Designing a minibinder against a Weissella phage tail protein

This site asks a binder to cover the greasy side chains of several helices while also satisfying nearby carboxylates and a highly charged stretch toward the C-terminus. Burying the former is favorable, but burying a charge without a partner is costly.

The target is a Weissella phage tail protein, possibly a single domain of it: MNIVVKQLRTNPFEIKKSTKNLKKTYRMQLAMATIQDVADDESLDGVSVLKRQMELQDTIVNYTVDMLGLSEKETDKLEELEFDEVVDISLYISMRVTGMSDKEIEESRAEEDKGLDQAQPSK

The starting binder has 83 residues: SVNPYLVKLLLFWGRFFMLRFKNDEEVIEALKEYIKILKENGVSDKSIKKALSYMAGSSFEVEDDMTDEELGEVLLKIVKARQ

The predicted pose of the binder on its target:
Amino acid sequence: MNIVVKQLRTNPFEIKKSTKNLKKTYRMQLAMATIQDVADDESLDGVSVLKRQMELQDTIVNYTVDMLGLSEKETDKLEELEFDEVVDISLYISMRVTGMSDKEIEESRAEEDKGLDQAQPSK
Amino acid sequence: SVNPYLVKLLLFWGRFFMLRFKNDEEVIEALKEYIKILKENGVSDKSIKKALSYMAGSSFEVEDDMTDEELGEVLLKIVKARQ
């Protein structure tokens, strides 16, 4: 399938919905889902919590780099973005890999943002 | 406190299941199973309830004794309210 990430380049990226890529996607989503419980784990010291948080950031960036097959230059662009934007890109990729269409994602974002028009011209 | 990534994931899967199933009962069952999977993989019940409470605001109550099915019902209500 083809994915456009305008922040990185104009041409689409090609990603297969393979079992390997689905597993990478689920693994990344679970890392995101667990980070607050790691931060709240009283059996971990502050250095261990910090290492786990840095590991999540690396997981998200590396997931994006690996799934899109980014060049070194494109990776540099990604790492210069605000981290919230990197998270949004990674979630967008994960939504597409798990089976949501661009139309479904755009409709969900428009409803959440209450009037921000990010729909494609042709719908 | 509230896990912002967990909030995004709950919204995503809530909308995903609502778009795939035709009736609320099937959506709630899928959300219940997703919540079980999260807990099996290290996400605490507390973190899920905090995320849902944040998402619900004052519109819906999230109680400490809610089952996964009841949490799935709340999540479906949240997703519908945001559409």
């Amino acid at each position: 399938m083809n994915i456009v990430v305008k922040q990185l380049r104009t041409n689409p990226f090609e990603i297969k919905k393979s079992t390997k890529n689905l597993k990478k996607t689920y693994r990344m989503q679970l890392a995101m889902a667990t980070i607050q419980d790691v931060a709240d784990d009283e059996s971990l010291d502050g250095v261990s919590v910090l290492k786990r948080q840095m590991e999540l950031q690396d997981t998200i960036v590396n997931y994006t780099v690996d799934m899109l097959g980014l060049s070194e230059k494109e990776t540099d662009k990604l790492e210069e973005l605000e981290f919230d934007e990197v998270v949004d890109i990674s979630l967008y990729i994960s939504m597409r890999v798990t089976g949501m269409s661009d139309k479904e994602i755009e409709e969900s974002r428009a409803e959440e943002d209450k009037g921000l028009d990010q729909a494609q011209p042709s719908k | 406190s509230v896990n912002p990534y967990l909030v995004k994931l709950l919204l995503f899967w809530g909308r995903f299941f609502m778009l795939r199933f035709k009736n609320d009962e099937e959506v709630i069952e899928a959300l219940k199973e997703y919540i079980k999977i999260l807990k099996e993989n290290g996400v605490s019940d507390k973190s899920i309830k905090k995320a849902l409470s944040y998402m619900a605001g004052s519109s819906f109550e999230v109680e400490d004794d809610m089952t996964d099915e009841e949490l799935g019902e709340v999540l479906l209500k949240i997703v519908k309210a945001r559409q």

All structures and outcomes here are computed, and none has been tested experimentally. Each mutant is made from, and compared with, the template, meaning the best design so far. Mutations are always in the binder, and the partners they touch are the target's.

Problem. In helix 1, Phe12 lies against Met95, Thr98 and Met100, and Arg15 hydrogen-bonds to the Ser108 backbone. Ile37, in helix 2, has no lasting partner. Are p.Phe12Met, p.Arg15Asn and p.Ile37Tyr together worth making?

Solution. Probably, yes: a gain in binding is predicted, and this becomes the template. Met12 keeps Met95, Asn15 only grazes the target, and Tyr37 reaches Leu30. That added nonpolar contact may help, but no mutation can be credited alone.

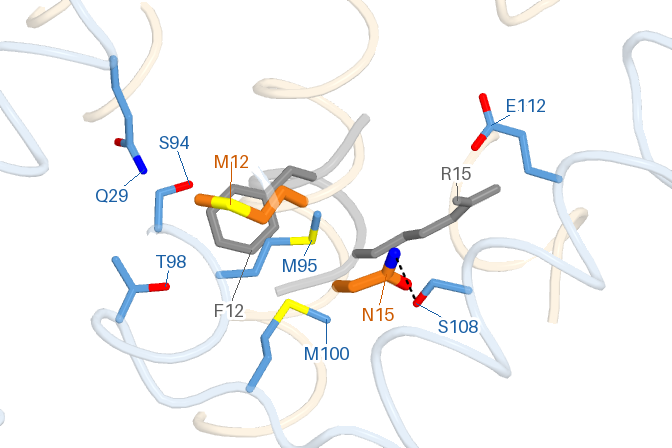
p.Phe12Met and p.Arg15Asn near target Met95, Thr98, Met100 and Ser108, with old side chains gray, new ones orange and target residues blue. Each close-up shows one of several predicted models, with close polar atoms joined by dashes; the description keeps to bonds found in a majority of the models.

Problem. Tyr5, in helix 1, nestles against Met32, Ile35 and Val87. Does p.Tyr5Ile improve recognition of the target?

Solution. No, predicted recognition worsens sharply. Ile5 retains Met32 and Val87 but loses Ile35. A short, branched side chain probably cannot span this hydrophobic patch as the ring does.

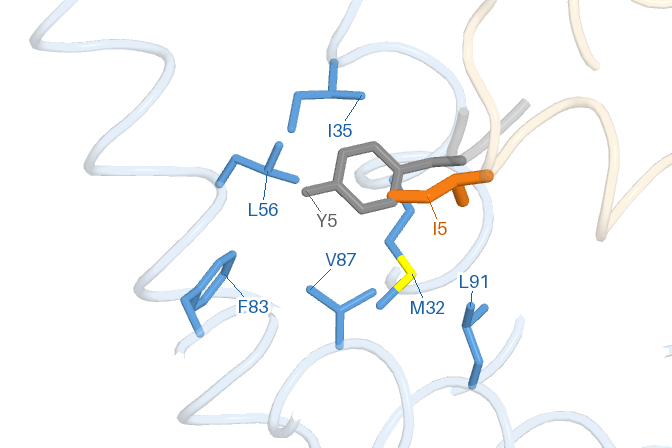
p.Tyr5Ile beside target Met32, Ile35 and Val87.

Problem. Ala81, in helix 4, just brushes Leu116. Explain what p.Ala81Ile does to binding.

Solution. It leaves predicted binding about unchanged, and the template stays. Ile81 finds no stable partner, so its extra bulk apparently goes unused.

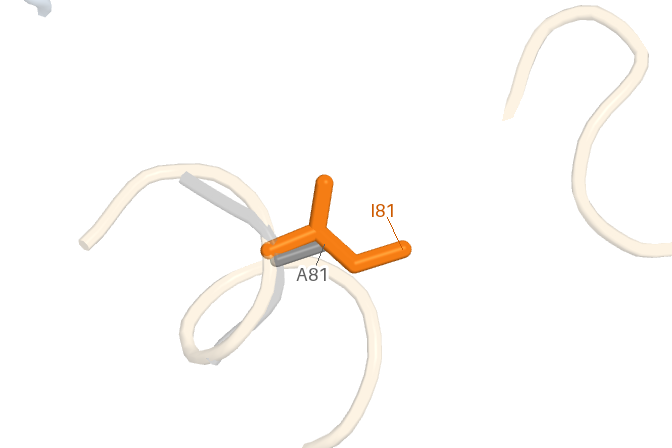
p.Ala81Ile, with the old binder laid onto the new pose and no target residue close enough to draw.

Problem. Lys8 (helix 1) pairs with Asp88 and touches Leu91, Ser47 (helix 3) hydrogen-bonds to Asp37, and Ile78 (helix 4) contacts Leu116. Does the p.Lys8Ala, p.Ser47Arg, p.Ile78Leu mutant bind less well than the template?

Solution. Yes, far less well in the prediction, which yields no reliable placement. Disturbing both aspartate contacts is a plausible cause, though the mutations cannot be separated.

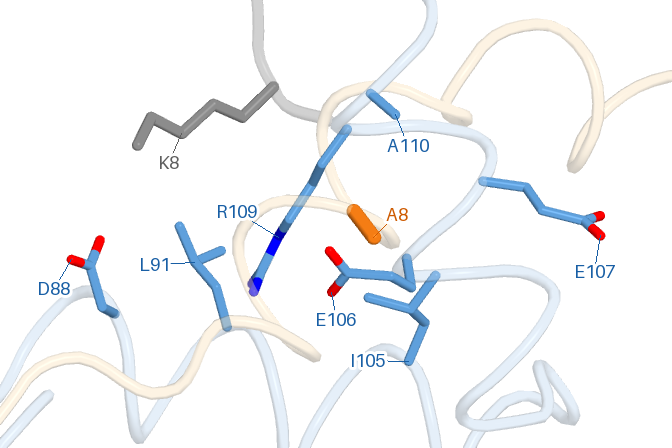
p.Lys8Ala laid onto the earlier design's pose, near target Asp88 and Leu91.

Problem. Leu9, in helix 1, rests on Gln29 and Ala33. Does p.Leu9Phe improve on the template?

Solution. No, modelled binding declines. Phe9 contacts Gln29, Met32 and Leu91, but binder Lys8 loses its Asp88 salt bridge, and binder Trp13 loses Tyr26 and its hydrogen bond to Gln29. The larger ring seems to unsettle its neighbors.

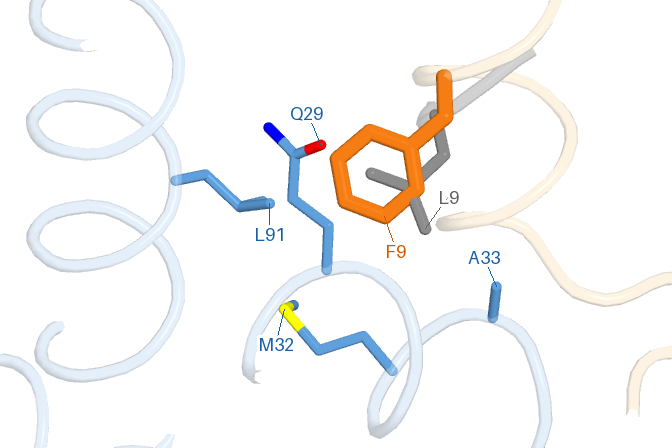
p.Leu9Phe among target Gln29, Met32, Ala33 and Leu91.

Problem. Trp13, in helix 1, touches Tyr26 and Thr98 and hydrogen-bonds to Gln29. Val74, in helix 4, has no regular partner. Say whether p.Trp13Lys with p.Val74Leu hurts or helps.

Solution. The pair hurts predicted binding badly, leaving the complex uncertain. Losing the indole, which offers both a broad face and a hydrogen-bond donor, is the likelier cause, although it is not tested alone.

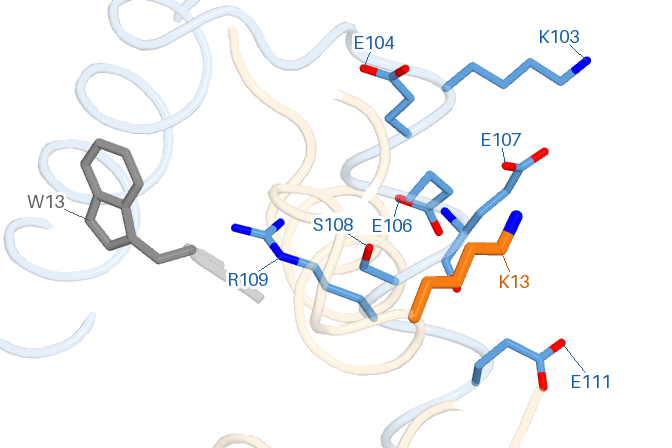
p.Trp13Lys laid onto the earlier design's pose, with target Glu104, Glu107 and Ser108.

Problem. Leu9 sits on Gln29 and Ala33, Met12 sits on Met95, and Ala81 skims Leu116. Is it worth combining p.Leu9Asp, p.Met12Trp and p.Ala81Leu?

Solution. Probably not; binding is predicted to fall steeply, and no dependable arrangement emerges. A buried carboxylate at 9 or crowding at 12 could each be responsible.

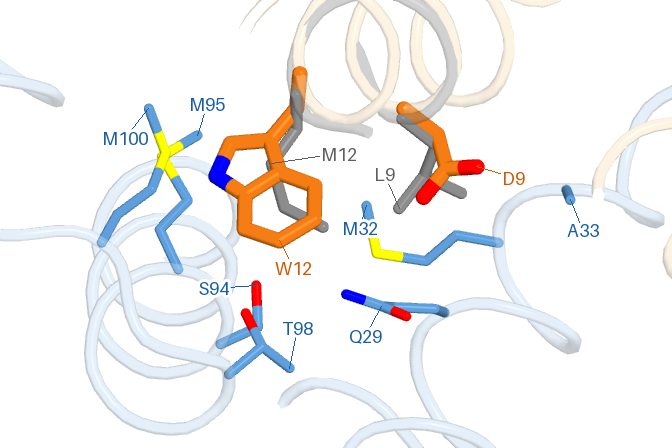
p.Met12Trp and p.Leu9Asp near target Gln29, Ala33 and Met95.

Problem. Lys8 forms a salt bridge with Asp88 and leans on Leu91. Does p.Lys8Arg give better recognition?

Solution. Yes, computed recognition improves, and Arg8 enters the template. Its partners are the same, so the contacts alone do not explain the gain. Guanidinium may engage the carboxylate with better geometry.

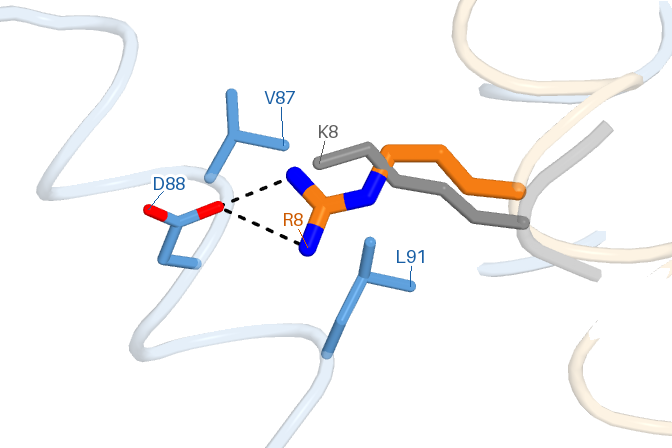
p.Lys8Arg beside target Val87, Asp88 and Leu91.

Problem. Asn15 now touches Ser108, and Tyr37 covers Leu30. What do p.Asn15Arg and p.Tyr37Ala do to binding?

Solution. Predicted binding is essentially unchanged, so the template stands. Arg15 adds a salt bridge with Glu111, while Ala37 gives up Leu30. The effects may cancel, or both may be small.

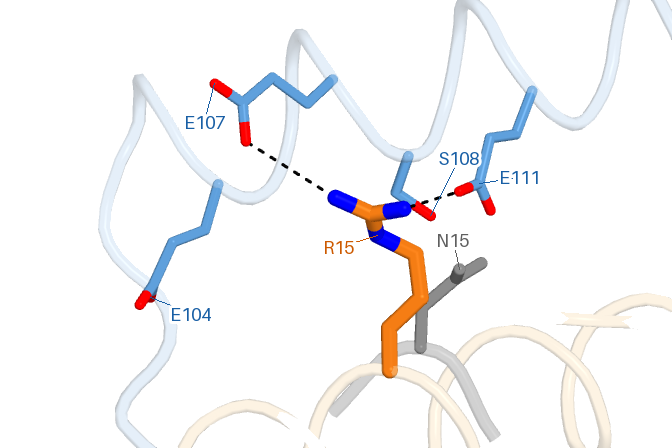
p.Asn15Arg near target Ser108 and Glu111.

Problem. Leu11, in helix 1, only grazes Glu112, and Phe21, in a loop, makes no sustained contact. Does the p.Leu11Arg, p.Phe21Gly mutant bind less well than the template?

Solution. No, it is predicted to bind better, and both mutations are carried forward. Arg11 lies against Ala110 and hydrogen-bonds to the backbone of Glu112 and Lys114. Binder Arg8 gains Glu111, and binder Val7 gains Asp113. Arginine plausibly secures this target loop, though Gly21, still without a partner, could contribute indirectly.

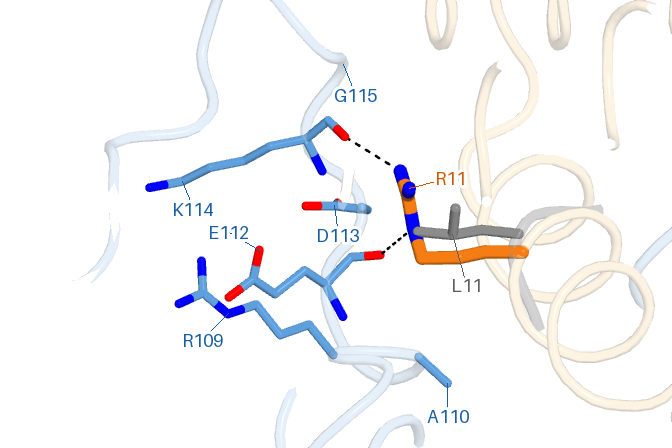
p.Leu11Arg alongside target Ala110, Glu112 and Lys114.

Problem. Arg8 engages Asp88, Leu91, Glu111 and Asp113, while Arg11 holds Ala110, Glu112 and Lys114. Compared with the template, is binding improved by p.Arg8Lys with p.Arg11Leu?

Solution. No, predicted binding drops. Lys8 pairs with Glu112 instead of Asp88, and Leu11 touches Glu111 and Glu112 without hydrogen bonding. Gly21 is still present, which suggests that the arginines matter, at least as a pair.

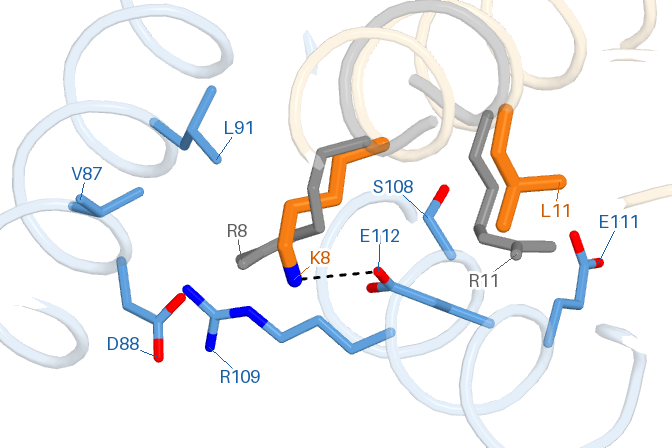
p.Arg8Lys and p.Arg11Leu near target Asp88, Leu91, Glu111 and Glu112.

Problem. Leu9 contacts Gln29 and Ala33, Arg11 grips the target loop, and Asn41 (helix 2) touches Leu30. Do p.Leu9His, p.Arg11Gln and p.Asn41Val help or hurt?

Solution. They hurt modelled binding severely, and the binder's position becomes unreliable. A polar ring at 9 and the lost guanidinium at 11 are both suspects.

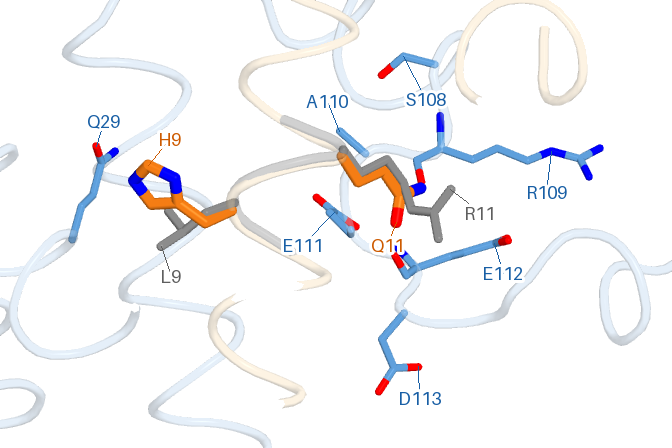
p.Leu9His and p.Arg11Gln laid onto the earlier design's pose, with target Gln29, Ala110 and Glu112.

Problem. Arg20, in helix 1, bonds to the Gly99 backbone and pairs with Glu104. Ala81 now rests on Leu116. Is p.Arg20Thr with p.Ala81Glu worthwhile?

Solution. Probably not; weaker binding is expected. Thr20 scarcely reaches Glu104, Glu81 leaves Leu116, and binder Arg8 loses Glu111. Threonine's short, neutral side chain or the new charge beside a leucine could account for it.

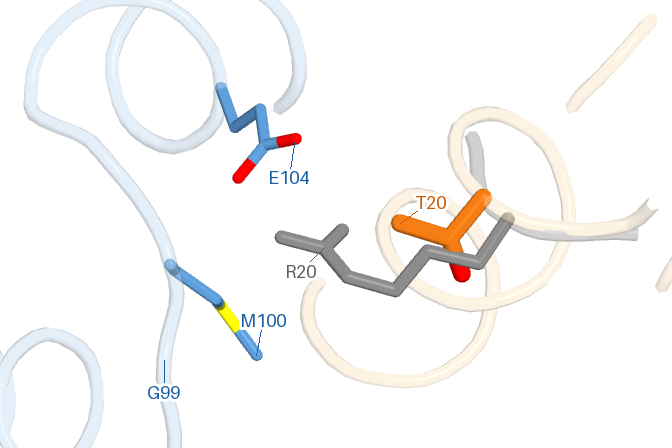
p.Arg20Thr near target Gly99, Met100 and Glu104.

Problem. Arg8 links Asp88 to the target loop, and Met55, in helix 3, shares a backbone hydrogen bond with Leu116. Do p.Arg8Ile and p.Met55Leu improve recognition?

Solution. No, predicted recognition worsens. Ile8 touches Leu91 and Glu112 but cannot form a salt bridge, and Leu55 loses Leu116. Binder Arg11 gains a salt bridge with Glu112, apparently too little to compensate.

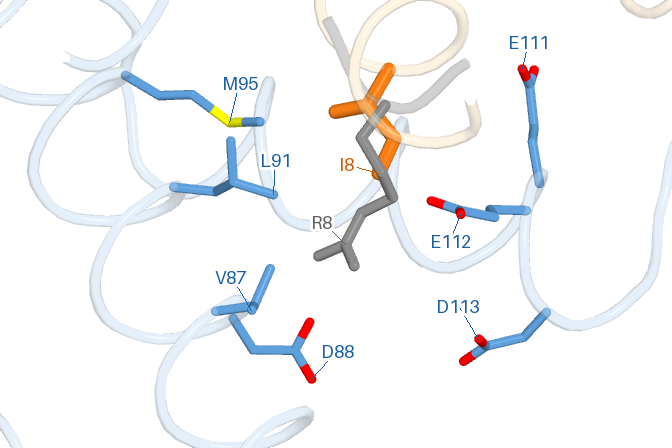
p.Arg8Ile near target Asp88, Leu91 and Glu112.

Problem. Arg8 pairs with Asp88, Met12 touches Met95 and Thr98, and Gly57, in a loop, brushes Asp117. Explain the effect of p.Arg8Ile, p.Met12Ile and p.Gly57Asn.

Solution. They greatly impair computed binding. Ile8 hardly meets Leu91, Ile12 trades Thr98 for Met100, and Asn57 finds no partner. The fall exceeds that of the previous Ile8 mutant, so the changes at 12 or 57 may add to the damage.

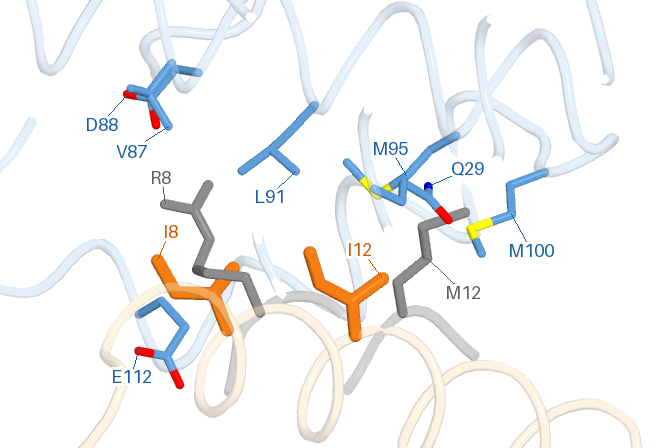
p.Arg8Ile and p.Met12Ile near target Asp88, Leu91, Met95 and Met100.

Problem. Tyr5 contacts Met32, Ile35, Leu56 and Val87, Leu9 contacts Gln29 and Ala33, and Val43, in a loop, contacts Ala33 and Thr34. Does the p.Tyr5Phe, p.Leu9Ile, p.Val43Ile mutant bind less well than the template?

Solution. Yes, much less well by prediction, and the binder shifts. Phe5 exchanges Ile35 for Gln36, Ile9 loses Ala33, and Ile43 keeps its partners. Binder Asn3 also loses its bond to the Met32 backbone. These conservative changes together suggest that exact shape matters here.

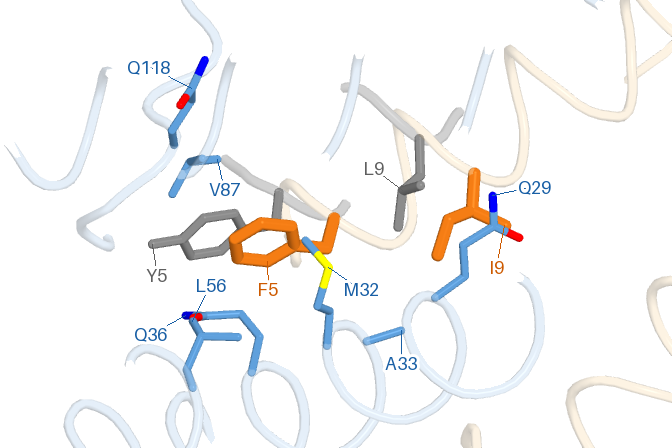
p.Tyr5Phe and p.Leu9Ile near target Gln29, Met32, Ala33, Gln36 and Val87.

The best design carries p.Lys8Arg, p.Leu11Arg, p.Phe12Met, p.Arg15Asn, p.Phe21Gly and p.Ile37Tyr, and is predicted to bind far better than the start, with a confidently modelled interface: SVNPYLVRLLRMWGNFFMLRGKNDEEVIEALKEYIKYLKENGVSDKSIKKALSYMAGSSFEVEDDMTDEELGEVLLKIVKARQ

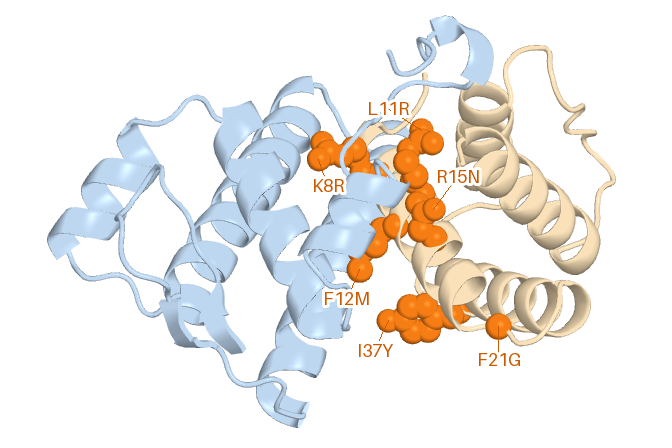
The final complex, with the target pale blue, the binder pale orange and side chains that differ from the start as orange spheres.

The predictions favor a binder whose first helix fits the target's nonpolar surface closely. Single mutations support tyrosine at 5, leucine at 9 and arginine at 8, facing target Asp88. Combined mutations point less directly to Trp13 against Tyr26 and Gln29, Met12 against Met95, Arg11 on the loop backbone, and Arg20 at Glu104. Binder Ser44 and Ser47 also hydrogen-bond to target Asp37, and helices 3 and 4 hold target Leu116, though their contributions are not isolated. Positions 15, 37 and 81 appear more tolerant. The predictions argue against shrinking residue 5, enlarging residue 9 or making it polar, and removing the indole or the arginines that meet the target's acidic side chains and exposed backbone.